Q: The target is a nuclear transport factor 2 family protein from the Bacteroidota/Chlorobiota group.

Target sequence: MANPQWVLDLLKSVDDNDSDKFVSFLTDDCEFKFGNADAVKGNANVKAAVEGFFGSIKGLKHSNIETIISGDVVVTPGLVTYTRHNGTTLSVNFCNLFRMKGDKIQNYNIYIDISQLYA

Starting minibinder: SLAELANELFDLMNNGDIKGAEKMVPKLDDKEFVEVLEKFIDYDEDKGDSKGLERFIALFVRAYRRVRRRKQ

Computed backbone of the complex, before any changes:
Amino acid sequence: MANPQWVLDLLKSVDDNDSDKFVSFLTDDCEFKFGNADAVKGNANVKAAVEGFFGSIKGLKHSNIETIISGDVVVTPGLVTYTRHNGTTLSVNFCNLFRMKGDKIQNYNIYIDISQLYA
Amino acid sequence: SLAELANELFDLMNNGDIKGAEKMVPKLDDKEFVEVLEKFIDYDEDKGDSKGLERFIALFVRAYRRVRRRKQ
Repeated sequence: MANPQWVLDLLKSVDDNDSDKFVSFLTDDCEFKFGNADAVKGNANVKAAVEGFFGSIKGLKHSNIETIISGDVVVTPGLVTYTRHNGTTLSVNFCNLFRMKGDKIQNYNIYIDISQLYA
Repeated sequence: SLAELANELFDLMNNGDIKGAEKMVPKLDDKEFVEVLEKFIDYDEDKGDSKGLERFIALFVRAYRRVRRRKQ
């Protein structure tokens, strides 16, 4: 199935480290859960959290994205390649599950194993 | 039932039986896939360990996508 353009734009905003663009896809009171980390609530808090994560790595790139939609739930499995500050890389499979409120993301859940990212 | 399927998939994945899990996926439509996935997330949140869930979701989604591609 073809990926909706807004999904591609969302993930590109992350690849571009564009935290303002990234949070523009989220509701004001969104909840964001990245792997095993505690959930972060609120658009401004999510922006700060993703900016902190962007600072911990040199970069990232999403690839192999697919989109599965049922009602207000959007599932996007894919591959992400992180580049560490020392130039080495880590590629891991991930799966996002979004619960939508209108055309914005109310719950942003990232299921990913980054245990090796900082090892 | 969907609940039984979700429980069996969880057990297979915990035991590392990926081929068994892949055999059970093929008949799900997108709605059923999302419902099963949400049940796994709810179960794993009760247990407090998402590392197994992350690997399971990746494999489950991959198996599901292969079934969908063959039908297309």

A: All structures and outcomes here are a model's predictions rather than measurements, and real binding may differ.

Q: What does Glu54→Asp do in the binder's fourth helix?

A: It ranks about the same, so the starting design stays. Both side chains rest against target Tyr111 and Ile112. The shorter aspartate no longer sits near the like charge of target Asp113, but that brings no clear benefit.

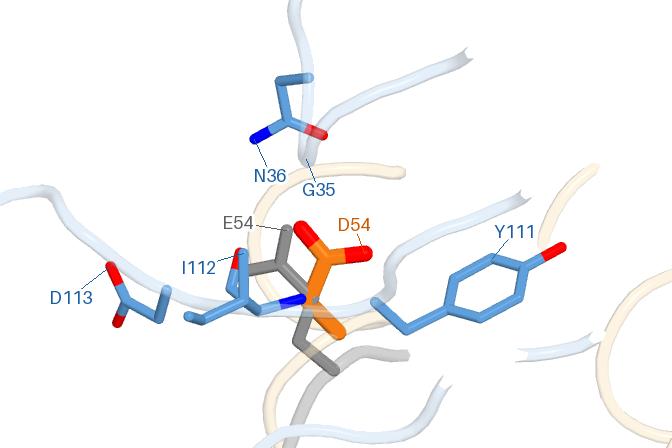
Glu54→Asp near target Tyr111, Ile112 and Asp113, with the old side chain gray, the new one orange and target residues blue. The close-ups each come from a single predicted structure, whose polar contacts are dashed; only those that persist from model to model count as bonds in the text.

Q: And Arg62→Gln, in the same helix?

A: Computed binding is essentially unchanged, and the replacement is not kept. Either residue only grazes target Asn93, so the positive charge seems to matter little here.

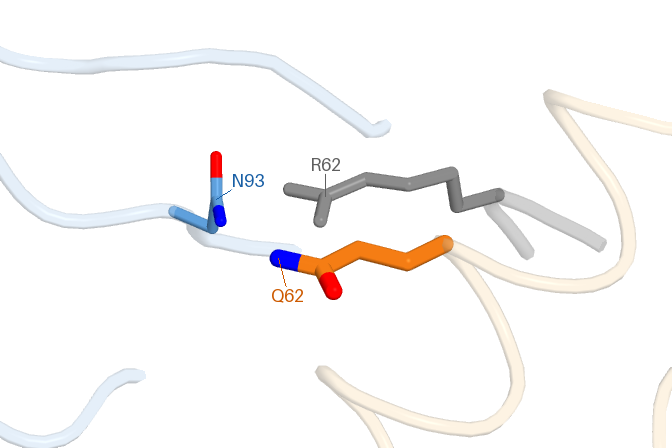
Arg62→Gln beside target Asn93.

Q: What about Asp30→Phe, in the third helix?

A: The design ranks far lower. Aspartate lies against target Ile68, but with phenylalanine the model cannot place the binder reliably. Although an aromatic ring might seem a good partner for isoleucine, its bulk may not fit.

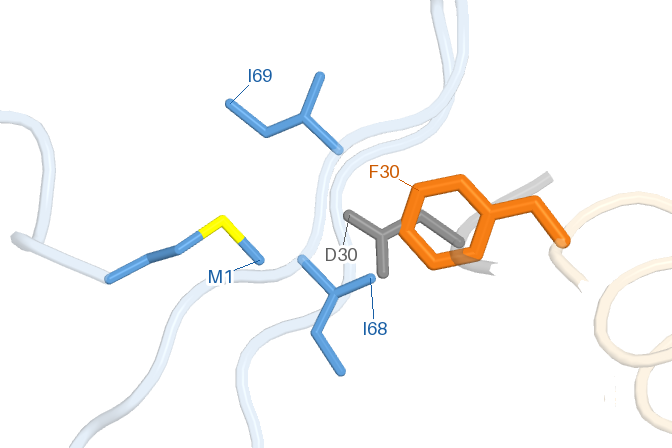
Asp30→Phe laid onto the earlier pose, near target Met1, Ile68 and Ile69.

Q: How does Phe33→Ser/Glu38→Asn/Ile41→Arg fare, all in that helix?

A: It is computed to be highly unfavorable. Binder Phe33 and Ile41 make hydrophobic contacts with target Ile68 and Tyr111, while Glu38 forms a salt bridge with target Arg99. The variant gives up both nonpolar side chains and the negative charge, and has no dependable pose. The blame cannot be divided among them.

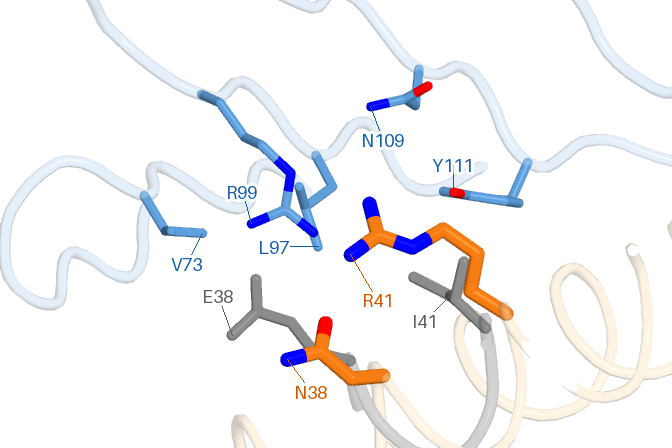
Ile41→Arg and Glu38→Asn laid onto the earlier pose, near target Leu97, Arg99 and Tyr111.

Q: What happens with Val61→Leu/Tyr64→Ser, in the fourth helix?

A: The ranking hardly moves, so the starting design stays. Leucine extends valine's contact with target Pro77 to Gly78 and Asn93, while serine gives up tyrosine's contact with target Ile68. The binder shifts, bringing its Phe33 against target Val75 and its Phe60 against target Ile68 and Pro77. Binder Ile57 leaves target Tyr111, and binder Arg65 loses its salt bridge to target Glu66. Gains and losses may cancel.

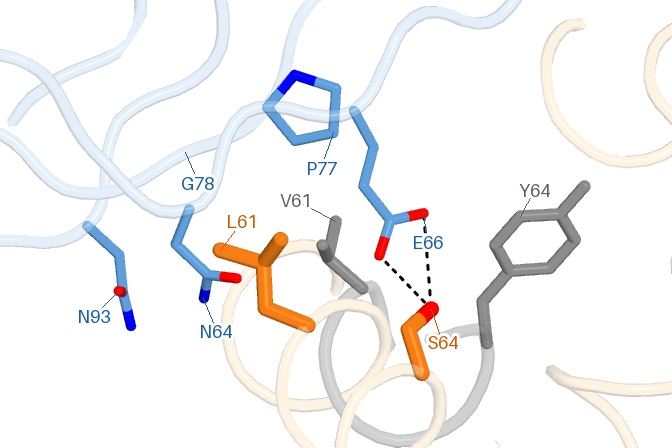
Val61→Leu/Tyr64→Ser near target Glu66, Pro77 and Asn93, with the old binder laid onto the new pose.

Q: What does Glu38→His do on its own?

A: The binder is much less likely to bind, by the model. No convincing pose remains once the glutamate paired with target Arg99 is gone. Histidine is mostly neutral and differently shaped, which suggests that this salt bridge helps anchor the third helix.

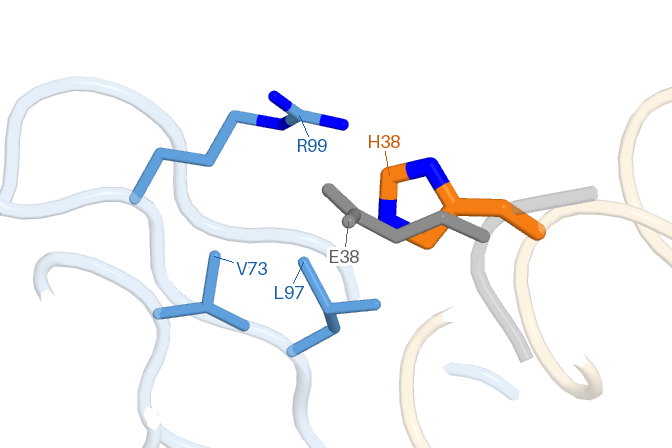
Glu38→His near target Val73, Leu97 and Arg99.

Q: And Lys31→Ile/Glu38→Asp, both in the third helix?

A: Computed binding goes down sharply, and the binder's placement is again uncertain. Binder Lys31 only skims target Ser70. Aspartate keeps the negative charge but may be too short to reach target Arg99 well, though the isoleucine could also contribute.

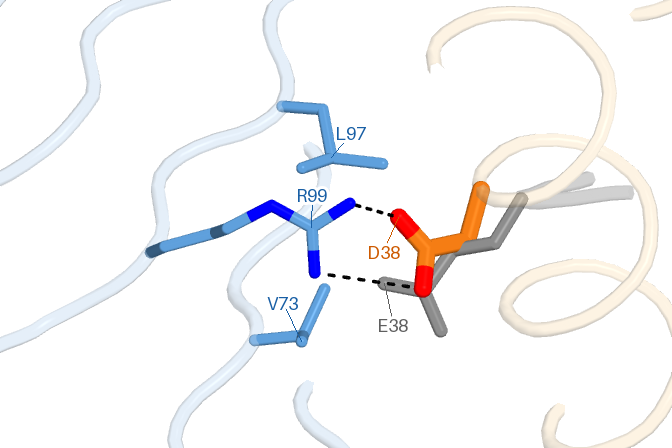
Glu38→Asp near target Val73, Leu97 and Arg99.

Q: The next trial is Leu9→Ile/Ser50→Asp/Lys51→Asn, in the first helix and the loop before the fourth. What results?

A: It ranks higher and becomes the best design so far, with all three carried forward. The hydrogen bond to target Asn36 passes from binder Ser50 to Asn51, whose amide can both donate and accept. Position 9 has no lasting target contact either way. Elsewhere, binder Arg68 takes over from Arg69 in pairing with target Glu66 and also lies against target Ile68. No single replacement can be credited.

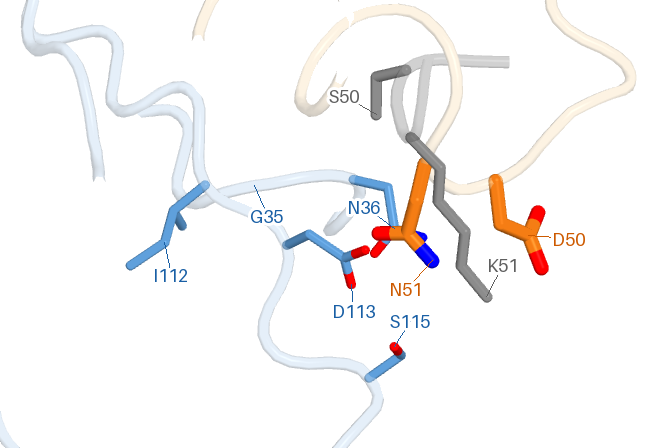
Lys51→Asn and Ser50→Asp near target Asn36, Asp113 and Ser115.

Q: What about Arg65→Gln/Arg68→Lys, toward the end of the fourth helix?

A: This pair is computed to be unfavorable and is dropped. Binder Arg65 hydrogen-bonds to target Asn64 and forms a salt bridge with target Glu66. Glutamine still touches target Pro77 and hydrogen-bonds to Glu66, but offers no charge and loses Asn64. Lysine keeps neither of Arg68's contacts. Weaker pairing with this acidic spot may contribute.

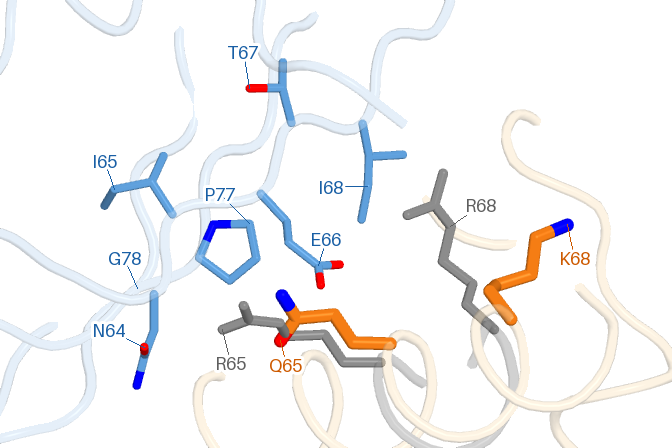
Arg65→Gln/Arg68→Lys near target Asn64, Glu66, Ile68 and Pro77.

Q: How does Leu37→Phe/Arg68→Leu do, across the third and fourth helices?

A: The variant ranks far lower. Binder Leu37 sits on target Val75 and Leu97, and phenylalanine also reaches target Cys95 and Tyr111, while binder Glu54 loses touch with that tyrosine. Leucine at 68 meets target Glu66 and Ile68 without a salt bridge. The ring may crowd the interface despite its added contacts, but its effect is not isolated.

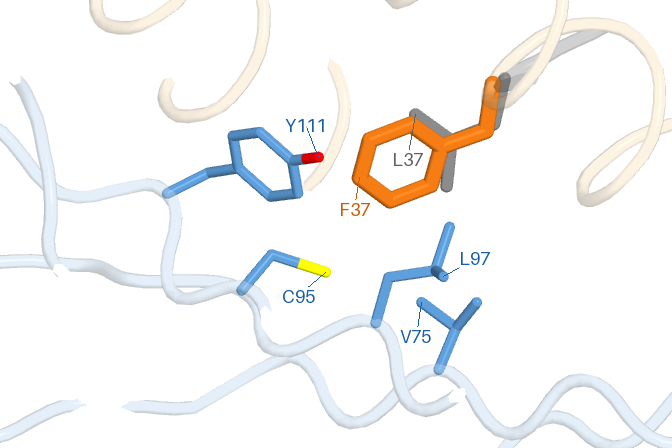
Leu37→Phe among target Val75, Cys95, Leu97 and Tyr111.

Q: And Glu54→Ile/Arg55→Phe/Arg65→Asp, all in the fourth helix?

A: Computed binding goes down. Isoleucine adds contacts with target Gly35 and Asp113, but phenylalanine loses Arg55's salt bridge to that aspartate. Binder Asp65 puts a negative charge beside target Glu66, and binder Arg69 displaces Arg68 as that glutamate's partner. Lost attraction and new repulsion are both plausible causes.

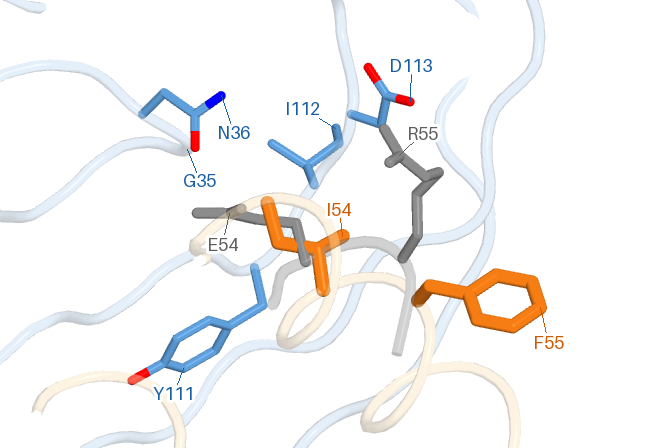
Glu54→Ile and Arg55→Phe near target Gly35, Tyr111, Ile112 and Asp113.

Q: What does Ala58→Ile do, midway along the fourth helix?

A: The design is more likely to bind, by the model, and this is now the best design so far. Alanine makes no consistent contact, whereas isoleucine reaches target Asn93 and Phe94. The larger nonpolar side chain probably fills unused space over that strand. Binder Asn51 also gains a hydrogen bond to target Asp113.

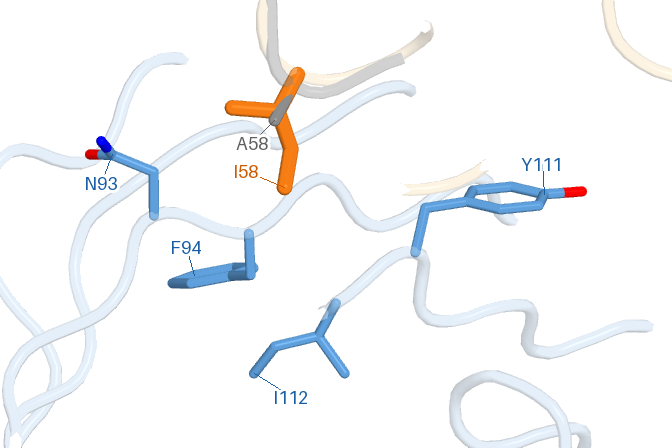
Ala58→Ile near target Asn93 and Phe94.

Q: What about Arg68→Lys alone?

A: It ranks lower. Despite keeping the charge, lysine holds neither the salt bridge to target Glu66 nor the contact with target Ile68. Hydrogen bonds from binder Asn51 to target Asp113 and from binder Arg65 to target Asn64's side chain also disappear. Which losses matter is unclear.

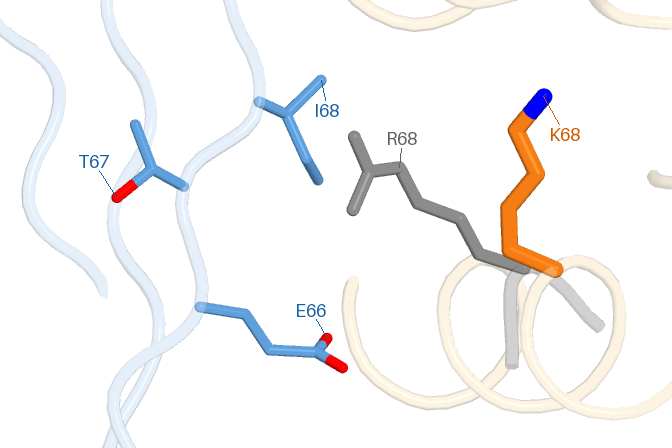
Arg68→Lys near target Glu66 and Ile68.

Q: And Gly52→Gln/Glu54→Asn/Arg68→Lys, in the fourth helix and the loop before it?

A: The combination is computed to be strongly unfavorable. Asparagine gains hydrogen bonds to target Asn36 and the backbone of target Ile112, but binder Asn51 leaves target Asp113 and lysine again loses Arg68's contacts. Position 52 stays clear of the target, though losing a flexible glycine could strain the loop. The contacts alone do not explain so large a drop.

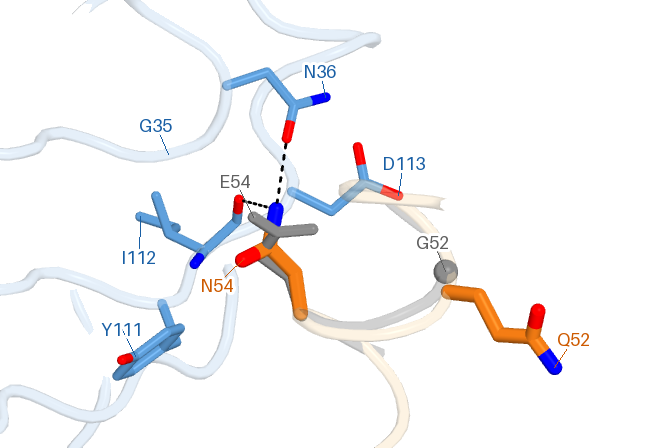
Glu54→Asn and Gly52→Gln near target Asn36, Ile112 and Asp113.

Q: How does Arg65→Tyr fare?

A: Computed binding goes down. Tyrosine touches target Glu66 but loses the salt bridge, the hydrogen bonds to target Asn64 and the contact with target Pro77. Binder Ile57 also leaves target Cys95, and new hydrogen bonds from binder Arg62 and Gln72 do not compensate. Arginine's reach and charge appear to suit this site.

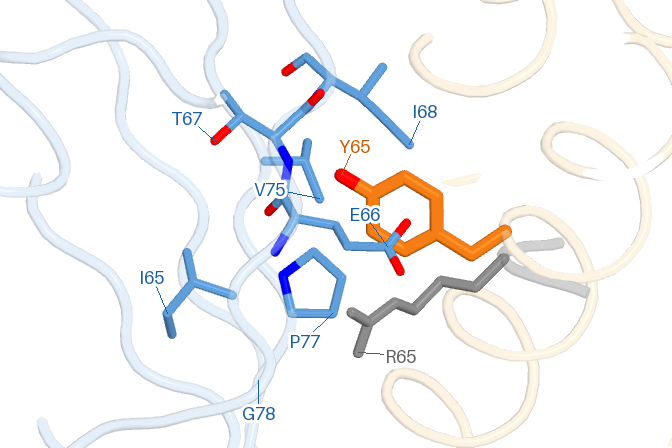
Arg65→Tyr near target Glu66 and Pro77.

Q: What happens with Arg68→Gln?

A: It ranks about level with the best design so far and is not kept. Glutamine loses target Glu66 and Ile68, but binder Arg65 moves from target Asn64 onto that isoleucine, and binder Arg62 hydrogen-bonds to target Asn93. Arg68's salt bridge therefore seems dispensable, and losing it cannot by itself explain the lysine result.

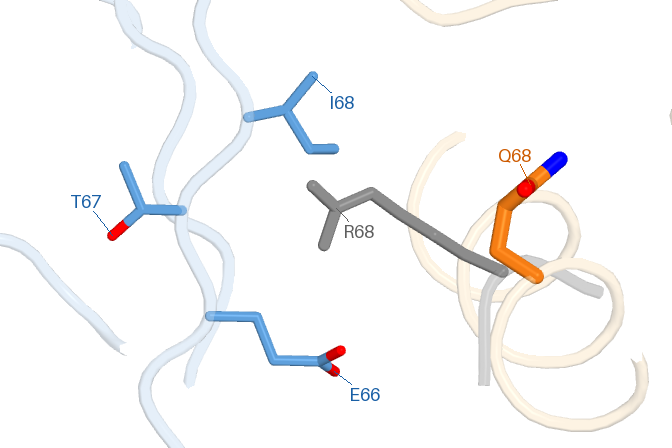
Arg68→Gln near target Glu66 and Ile68.

Q: What about Lys27→Gly/Gly48→Val/Arg68→Lys, with the first two in loops?

A: By the model, this variant is less likely to bind. Neither loop position engages the target before or after. Lysine merely brushes target Met1 and Ile68, and binder Asn51 loses its hydrogen bond to target Asp113. The result resembles lysine alone, so the loop replacements may add little.

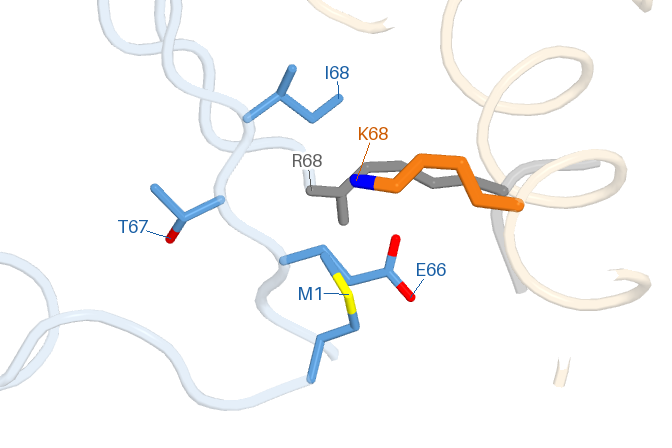
Arg68→Lys near target Met1, Glu66 and Ile68.

Q: And Asp50→Glu, in the loop before the fourth helix?

A: This ranks lower. The longer side chain makes fuller contact with target Asn36, but neighboring binder Asn51 loses its hydrogen bond to target Asp113. A shorter residue may suit the loop's shape better, though the contacts leave the cause open.

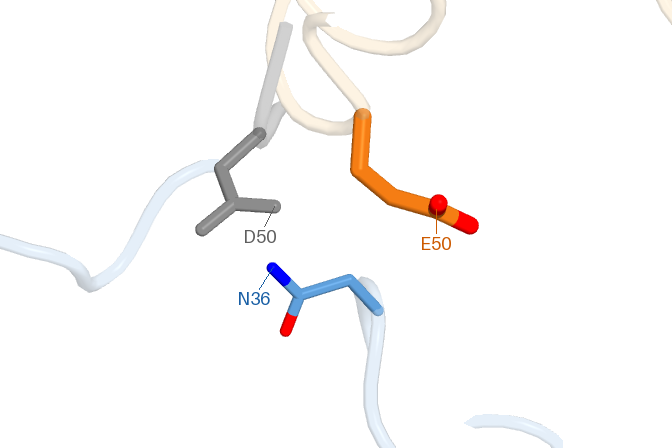
Asp50→Glu beside target Asn36.

Q: What does Ile57→Val/Tyr64→Phe do, in the fourth helix?

A: Computed binding goes up, and both replacements are kept. Valine still meets target Cys95 and Tyr111, and phenylalanine still covers target Ile68. Binder Phe33 gains target Val75, while binder Asn51 and Arg55 let go of target Asp113. Trimming a methyl and a hydroxyl may let the helices settle more snugly, but the two effects cannot be separated.

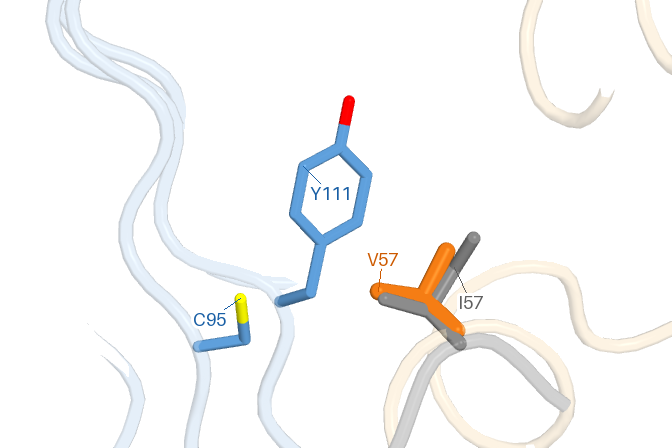
Ile57→Val near target Cys95 and Tyr111.

Q: Which design is best overall?

A: That last one, which ranks far higher than the start and has a confidently predicted interface. It carries Leu9→Ile/Ser50→Asp/Lys51→Asn/Ile57→Val/Ala58→Ile/Tyr64→Phe.

Final sequence: SLAELANEIFDLMNNGDIKGAEKMVPKLDDKEFVEVLEKFIDYDEDKGDDNGLERFVILFVRAFRRVRRRKQ

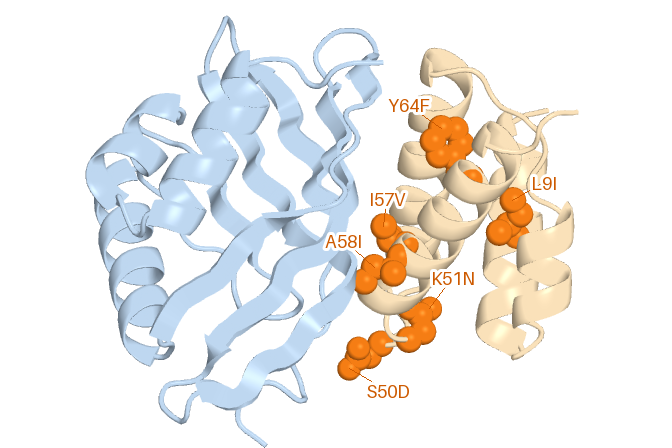
The final complex, with the target pale blue, the binder pale orange and side chains that differ from the start as orange spheres.

Q: What does this target want from a binder?

A: The predictions favor two helices laying closely fitted nonpolar side chains across the target's strands. In the binder's third helix, Phe33, Val34, Leu37 and Ile41 cover target Ile68, Val73, Val75, Leu97 and Tyr111. In its fourth, Leu53, Val57, Val61 and Phe64 meet target Tyr111, Cys95, Pro77 and Ile68, and Ile58 adds a favorable contact with target Asn93 and Phe94.

Around that patch, the model prefers glutamate at binder position 38 for target Arg99, and arginine at 65 for target Glu66 and the backbone of Asn64. Binder position 54 accepts either acidic residue and 62 tolerates glutamine. Contacts from binder Asn51 and Arg68, and those with target Asp113, seem optional, since the final interface does not feature them.

The predictions argue against phenylalanine at binder position 30, glutamate at 50, lysine at 68, and giving up Glu38 or Arg65. Extra bulk at 37 is also suspect, though it appears only in combination. Added contacts help only in some designs, so fit appears to matter more than size.